The target is a tetratricopeptide repeat protein from Flavobacteriaceae, or possibly one domain of it, with this sequence: MEPHFDGLEFELSFAYNHLGQYEKAILILKRAIENNPKYFYFYRELGFSYKNLNRIEKAEKTYRKGIKMSNNNFEKSEMAINMAQSYFELRNKEKFDEWAKLTKKYAKKGSRYAQFIDLFEQKWNEK

The starting design is a 78-residue minibinder with two helices: SSKKDSKRGPDGKLTPAEKKELKKKIMSLAKSAFKDFQDGLKKVAKSGLSDPEKRLENLPGLAEFLMHLDILATIAKN

The predicted pose of the binder on its target:
């Protein structure tokens, strides 16, 4: 029963985020993090919610907390790629380069996230 | 892999051949990510309503693959 508690909060927040109801996802996730501040998936989803509401500063703060807390390079790269995507869309080259570098630092060579960064860079320099 | 080399054109733009190769790479990654999403969906569905612990174990991976598709949509759109 206790193992399902964090999973249920994740399941609800995932449903709200998938339905585009980002504010509702945020309410659940902020409470979930208070109760379990080390569950990686809460930070991933909360940052995603903020990103989709164009609350980029809050998304960045959330993902930095998740990256600092994580002991897993895949998890770190997954959060970092979301920020690279955000700054690509905003056409902020300085911030994009920063987060792209961080993504590649953690991403396994040849991985999907490393390939995503390469593709972003090619699209960015499409003159 | 030398993907960064494909950014070189005579005027700093991608050549038609480089643009075609870029589109192929995007499509290949999209197919792979969609297959992973399908496989993740099967895992969640296979768990059924009677095994919530296994369903909850598999749901974060499904969400991951949806994020991959979202990222690829951004790349393809721009």
């Amino acid at each position: 029963m206790e193992p399902h508690f964090d999973g249920l909060e994740f399941e609800l927040s995932f449903a709200y985020n998938h339905l585009g109801q980002y504010e509702k996802a945020i309410l659940i996730l902020k409470r979930a993090i208070e109760n379990n501040p080390k569950y990686f998936y809460f930070y991933r989803e909360l940052g995603f919610s903020y990103k989709n509401l164009n609350r980029i500063e809050k998304a960045e703060k959330t993902y930095r907390k998740g990256i600092k807390m994580s002991n897993n390079n895949f998890e770190k790269s997954e959060m970092a790629i979301n920020m690279a995507q955000s700054y690509f869309e905003l056409r902020n080259k300085e911030k994009f380069d920063e987060w792209a570098k961080l993504t590649k630092k953690y991403a396994k060579k040849g991985s999907r996230y490393a390939q995503f960064i390469d593709l972003f860079e090619q699209k960015w320099n499409e003159k | 892999s030398s993907k960064k080399d494909s950014k070189r054109g005579p005027d700093g733009k991608l050549t038609p051949a480089e643009k075609k190769e870029l589109k192929k790479k995007i499509m290949s990654l999209a197919k792979s990510a969609f297959k992973d999403f399908q496989d993740g969906l099967k895992k969640v569905a296979k768990s059924g309503l009677s095994d919530p612990e296994k369903r909850l174990e598999n749901l974060p991976g499904l969400a991951e693959f949806l994020m991959h598709l979202d990222i690829l949509a951004t790349i393809a759109k721009n």

The site is mostly helical. It includes an aromatic patch at target F10, F14 and Y41, polar residues such as R44, E78, N82 and Q85, and a hydrophobic stretch at F116, L119 and F120, just beyond R112.

All structures and outcomes here are computed, so each verdict reflects predicted interface quality with no experiment behind it. Mutations are always in the binder, and each variant is made from and compared with the parent sequence, meaning the best design so far.

Problem: Would the P52Q/A63V variant be expected to outcompete the parent sequence for the target?

Solution: Yes, plausibly it would. In helix 2, binder A63 touches only target F14, whereas the larger valine also reaches F10 and R44. Binder P52 has no steady contact, and glutamine there just grazes target L8. Better filling of the aromatic patch is a likely explanation, although neither mutation is tested alone. Both are carried forward.

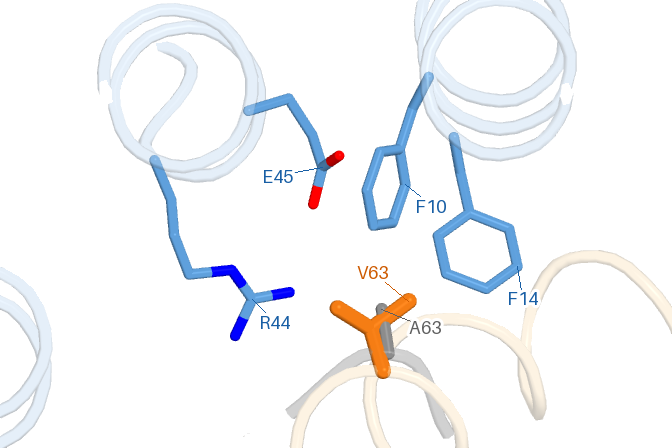
A63V is shown with target F10, F14, R44 and E45, with the old side chain gray, the new one orange and target residues blue. The close-ups each come from a single predicted structure, whose polar contacts are dashed; the text follows the consensus of the predictions, so the two can differ.

Problem: If the binder carried P60E/M67L, would its predicted binding get stronger?

Solution: Yes, it is predicted to strengthen. Glutamate at binder position 60 keeps the proline's contacts with target F10 and Y41 and adds a hydrogen bond to Y39, which a proline side chain cannot make. Further along helix 2, leucine at 67 retains the methionine's contact with target E78 but loses Y113. The new hydrogen bond may help, but the credit belongs to the pair, and both join the parent sequence.

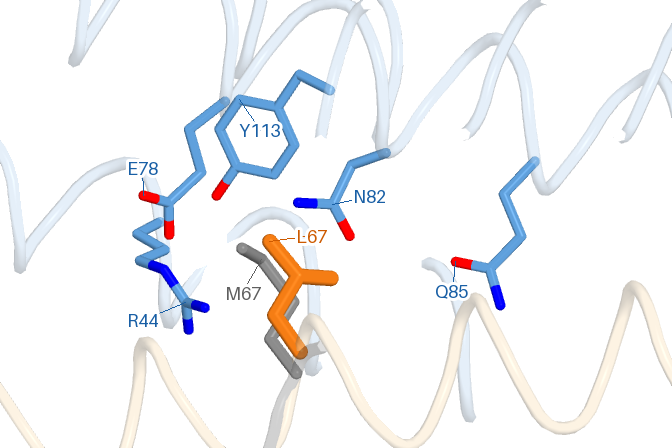
M67L is shown with target R44, E78, N82, Q85 and Y113.

Problem: Would L66K/D70G be predicted to mature affinity?

Solution: No, computed affinity stays flat. Lysine at binder position 66 gives up the leucine's contact with target F14. Glycine at 70 loses the side-chain hydrogen bond to target Q85 while keeping the backbone one. These helix 2 side chains appear to contribute little, and the parent sequence stands.

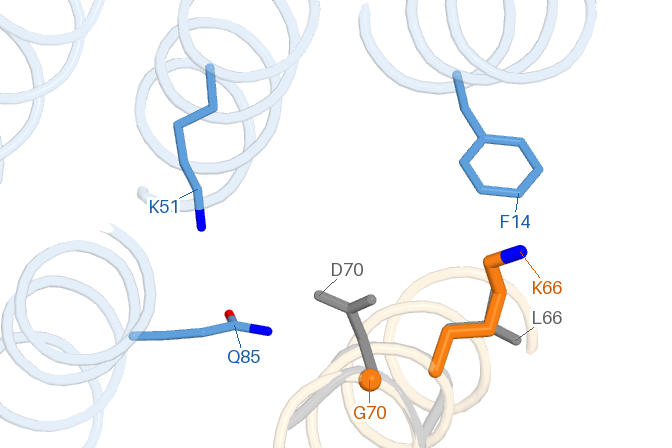
D70G and L66K are shown with target F14, K51 and Q85.

Problem: Is the A33N/L59E variant predicted to be a stronger or weaker binder than the parent sequence?

Solution: Weaker, by the prediction. Binder L59 lies against target F10, E11 and F14. Glutamate there loses F14 and brings a negative charge close to E11. In helix 1, asparagine at 33 only brushes target R112, where alanine fits against it. Charge repulsion and poorer hydrophobic packing are plausible causes, though either mutation could contribute. Neither is kept.

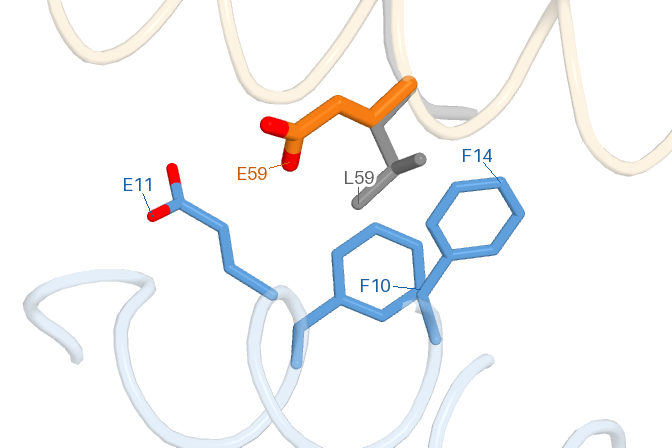
L59E is shown with target F10, E11 and F14.

Problem: Would the I71S variant be expected to outcompete the parent sequence?

Solution: No, it is predicted to lose by a wide margin. Binder I71, in helix 2, nestles among target I81, F116 and F120. Serine gains a hydrogen bond to target Q85 but keeps only F116 from that cluster. A small polar group apparently cannot replace hydrophobic bulk here, so isoleucine stays.

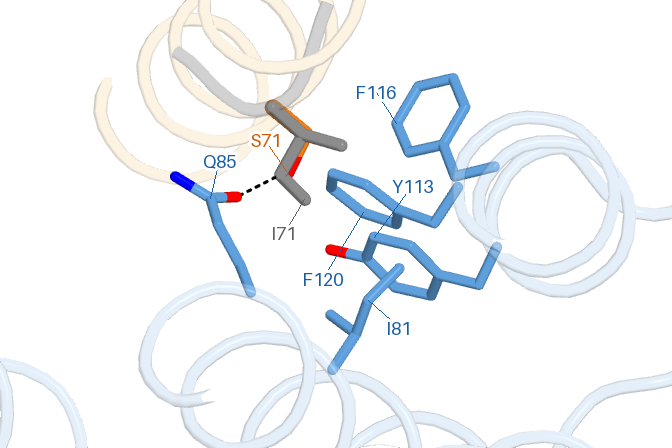
I71S is shown with target I81, Q85, F116 and F120.

Problem: If the binder carried E64M, would its modelled binding get stronger?

Solution: No, modelled binding stays about the same. Binder E64 touches target F74 but sits near the like charge of E78. Methionine removes that repulsion, yet makes only glancing contact with target Y41, E78 and Y113. The relief and the lost packing may cancel, and the mutation is not adopted.

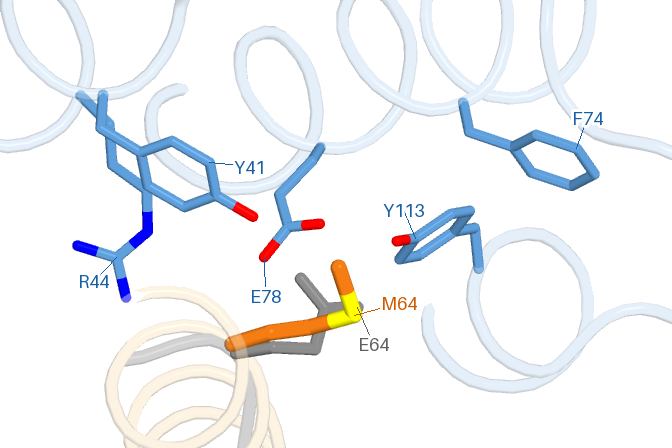
E64M is shown with target Y41, F74, E78 and Y113.

Problem: Would R55H count as an affinity-maturing mutation in the prediction?

Solution: No, predicted affinity is about level. Binder R55, early in helix 2, forms a salt bridge with target E11. Histidine rests against the same glutamate and hydrogen-bonds to it, which suggests that the charge pair is replaceable. The parent sequence keeps arginine.

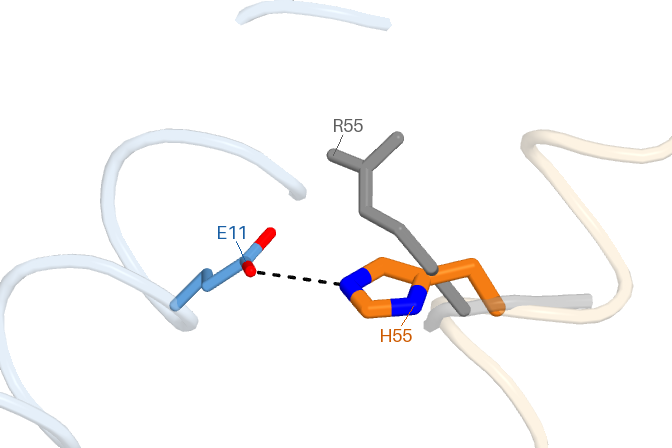
R55H is shown with target E11.

Problem: Is the G12R/E53L variant computed to bind more strongly or more weakly than the parent sequence?

Solution: Far more weakly, as computed. Binder G12, in a loop, only skims target N125, and binder E53, in helix 2, has no lasting contact. The variant cannot be placed reliably on the target, so contacts do not explain the result. Losing a flexible glycine or a helix charge might disturb the binder's own shape, but that is conjecture. Both mutations are dropped.

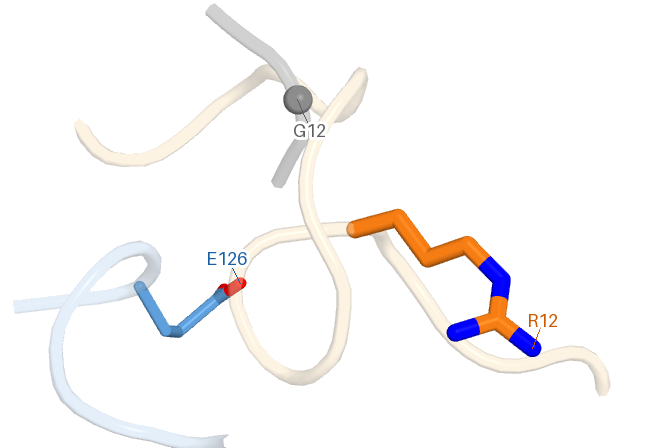
G12R is shown near target E126, with the variant laid onto the earlier design's pose.

Problem: Would the L67N variant be expected to outcompete the parent sequence for the target?

Solution: Yes, the prediction puts it ahead. Binder L67 touches only target E78. Asparagine keeps that contact, lies against R44, and hydrogen-bonds to target R44, N82 and Y113. An amide can both donate and accept hydrogen bonds, which probably suits this polar part of the site better than a hydrocarbon of similar size. L67N joins the parent sequence.

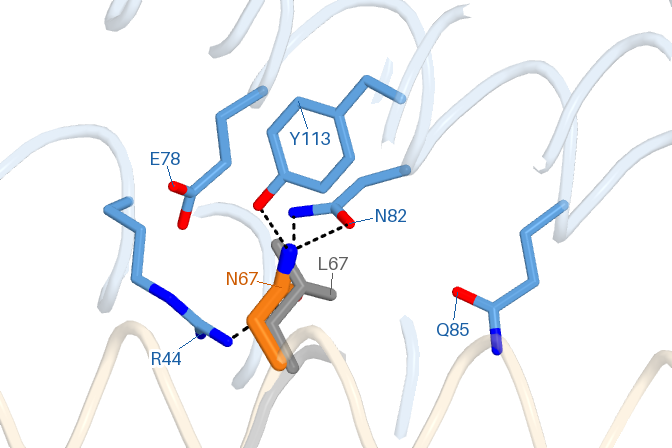
L67N is shown with target R44, E78, N82 and Y113.

Problem: If the binder carried E60W/K77E, would its predicted binding get stronger?

Solution: No, it is predicted to weaken greatly. Tryptophan at binder position 60 still meets target F10 and Y41 but loses the hydrogen bond to Y39. Nearby, binder E64 loses target Y41 and binder N67 loses target E78. Loop position 77 keeps its backbone hydrogen bond to target K123. The bulky ring may unsettle its neighbors, although the charge reversal at 77 could also matter. Neither mutation is kept.

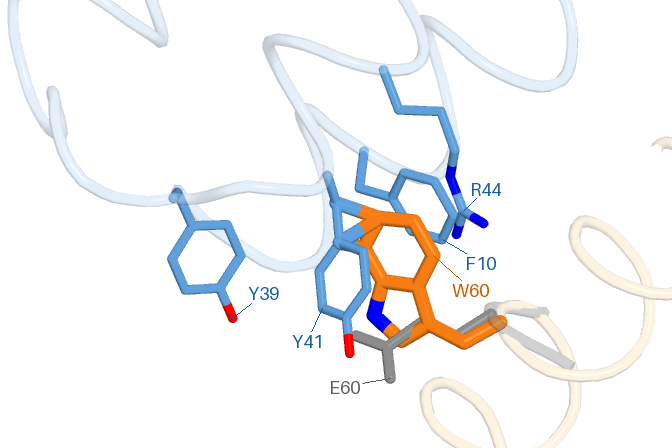
E60W is shown with target F10, Y39, Y41 and R44.

Problem: Would R55L/V63T be predicted to mature affinity?

Solution: No, it erodes predicted affinity. Leucine at binder position 55 trades the salt bridge with target E11 for simple contact. Threonine at 63 hydrogen-bonds to target R44 and E45 but loses F10, while binder N67 loses its bond to R44. Since histidine is tolerated at 55, suspicion falls on the polar hydroxyl at 63, though it is not tested alone. The parent sequence stands.

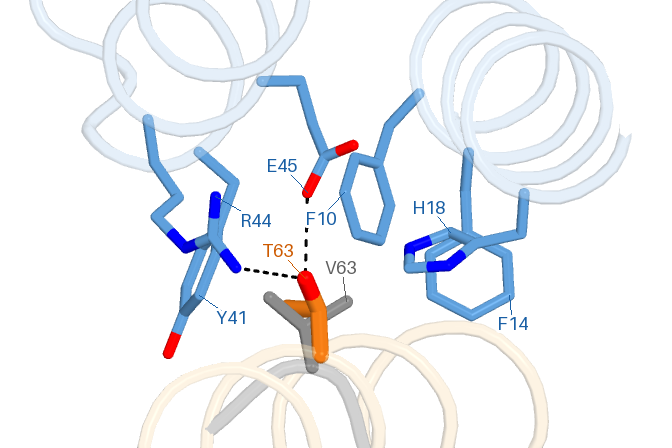
V63T is shown with target F10, F14, Y41, R44 and E45.

Problem: Is the D36G/L56N variant modelled as a stronger or weaker binder than the parent sequence?

Solution: It is modelled as weaker. Glycine at binder position 36 removes a salt bridge with target R112 and may loosen helix 1. Asparagine at 56 leaves the leucine's partners, target G7 and F10, to touch F5 and hydrogen-bond to Y39. Either loss could be responsible, and both mutations are set aside.

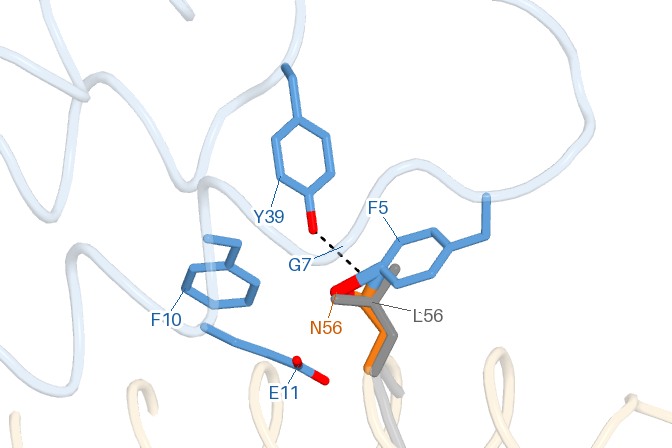
L56N is shown with target F5, G7, F10 and Y39.

Problem: Would the L59V/E64L variant be expected to outcompete the parent sequence?

Solution: Plausibly not; they look evenly matched in the prediction. Valine at binder position 59 preserves contact with target F10, E11 and F14, so a smaller hydrophobic residue seems sufficient. Leucine at 64 sheds both the repulsion from target E78 and a hydrogen bond to Y41, and lies against F40, Y41, F74 and E78. As with methionine, the trade appears even. Neither mutation is adopted.

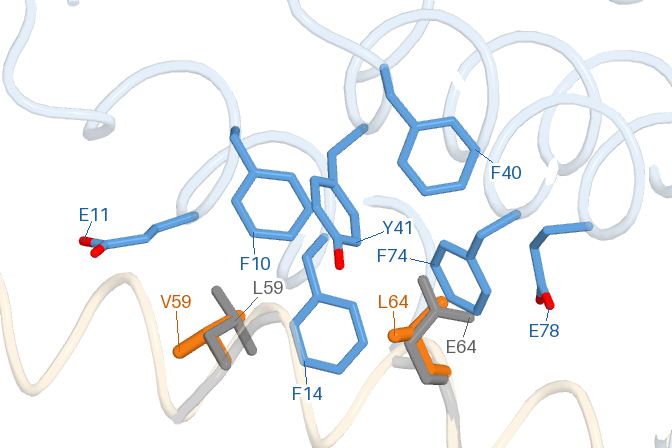
E64L and L59V are shown with target F10, E11, F14, F40, Y41, F74 and E78.

Problem: If the binder carried L56A/L66N, would its computed binding get stronger?

Solution: No, computed binding is about the same. Alanine at binder position 56 retains only faint contact around target G7 and F10, and asparagine at 66 loses target F14. Both leucines remain in the parent sequence but look dispensable. This hints that the setback with D36G/L56N comes from losing the aspartate or introducing asparagine, more than from losing leucine.

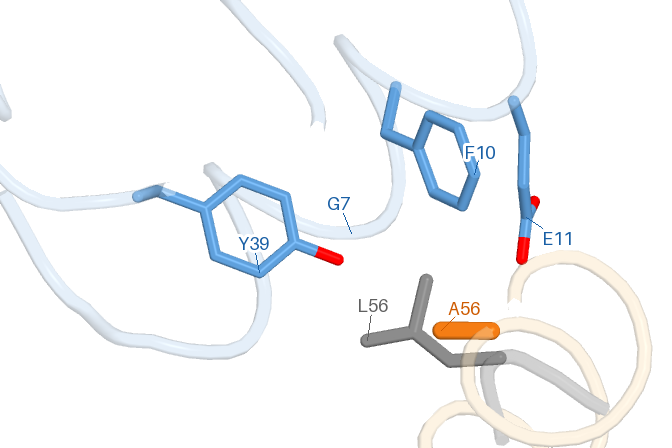
L56A is shown with target G7, F10, E11 and Y39.

Problem: Would S32R be predicted to be an affinity-maturing mutation?

Solution: No, it sharply erodes predicted affinity. Binder S32, in helix 1, hydrogen-bonds to target R112. Arginine replaces that bond with a large, positively charged group beside another. Binder L14 also loses target Q122 and E126, and binder K25 loses its bond to Q115, suggesting that repulsion or crowding shifts this side of the binder. Serine stays.

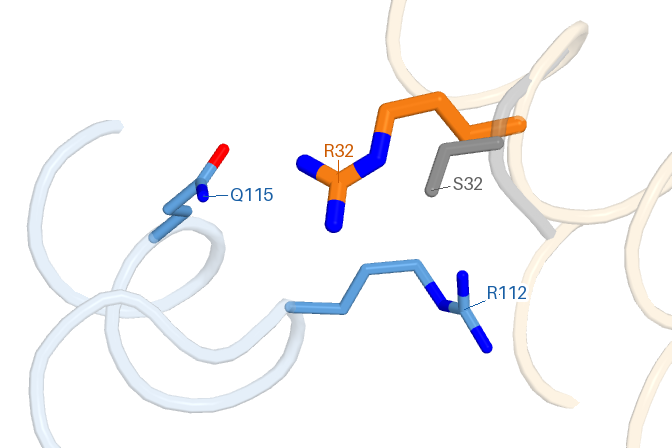
S32R is shown with target R112 and Q115.

Problem: Is the H68Q variant predicted to be a stronger or weaker binder than the parent sequence?

Solution: Neither, it is predicted to be about on par. Like the histidine in helix 2, glutamine hydrogen-bonds to target R112 and sits against Y113 and F116, though it gives up packing with R112. The ring seems unnecessary when another polar group does similar work. The parent sequence is unchanged.

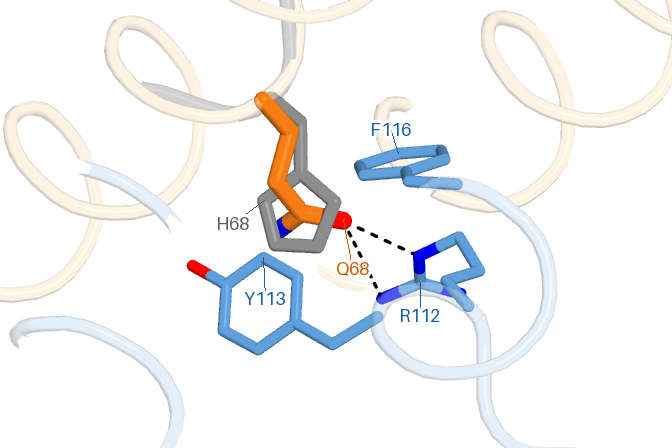
H68Q is shown with target R112, Y113 and F116.

Problem: Would the N78D variant be expected to outcompete the parent sequence for the target?

Solution: Plausibly not; the prediction has them about even. At the binder's C terminus, N78 only grazes target K123 and K127. Aspartate could pair with a lysine, but merely brushes K123 and forms no salt bridge. The position is probably too peripheral to matter much, and asparagine is retained.

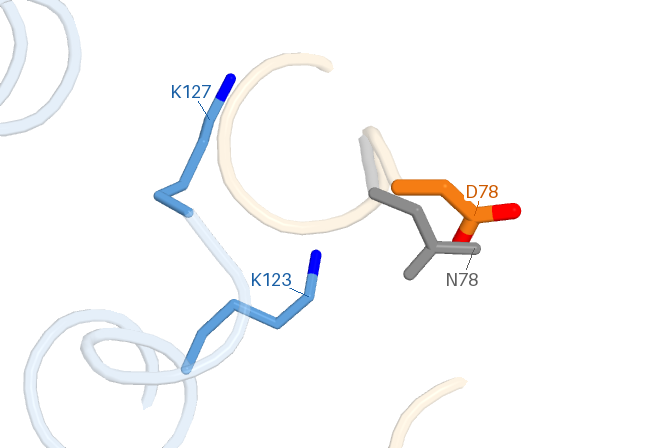
N78D is shown with target K123 and K127.

Problem: If the binder carried L14Q/R55T, would its predicted binding get stronger?

Solution: No, predicted binding holds about steady. Binder L14, in a loop, touches target Q122 and E126 and makes a backbone hydrogen bond with E126, whereas glutamine only skims K123 and E126. Threonine at 55 gives up the salt bridge and scarcely reaches target E11. Both sets of contacts appear expendable, and neither mutation is carried forward.

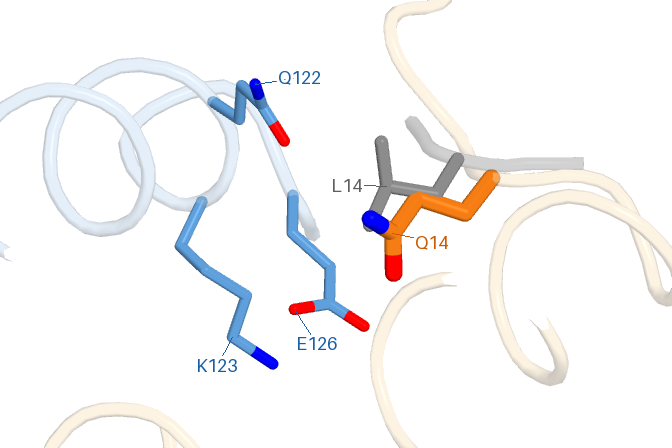
L14Q is shown with target Q122, K123 and E126.

The best design overall carries P52Q/P60E/A63V/M67N, with position 67 reached by way of leucine. It is predicted to bind far better than the start, through a confidently modelled interface. Its sequence is: SSKKDSKRGPDGKLTPAEKKELKKKIMSLAKSAFKDFQDGLKKVAKSGLSDQEKRLENLEGLVEFLNHLDILATIAKN

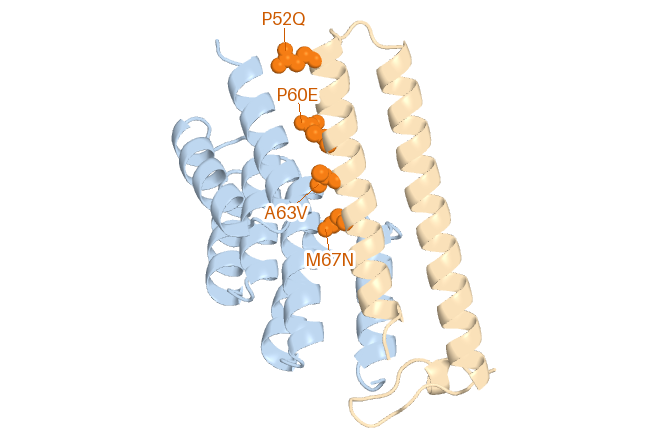
The whole final complex is shown with the target pale blue, the binder pale orange and the side chains that differ from the start as orange spheres.

The predictions favor a binder with hydrophobic anchors on either side of a polar center. Binder position 71 wants a substantial nonpolar side chain, such as isoleucine, against target I81, F116 and F120. At the target's F10 and F14 patch, paired mutations point to leucine or valine at binder 59 and valine at 63, with glutamate at 60 reaching target Y39. Between these anchors, binder 67 favors asparagine, hydrogen-bonded to target R44, N82 and Y113. Target R112 appears best served by polar or acidic binder residues: S32, D36, and histidine or glutamine at 68.

Binder positions 14, 55, 56, 64, 66, 70 and 78 each accept at least one substitution with little predicted effect. The clearest things to avoid are a small polar residue at 71 and a bulky positive one at 32. With less certainty, because they come in pairs, the predictions also disfavor a negative charge at 59, tryptophan at 60, threonine at 63, glycine at 36 and the combination G12R/E53L.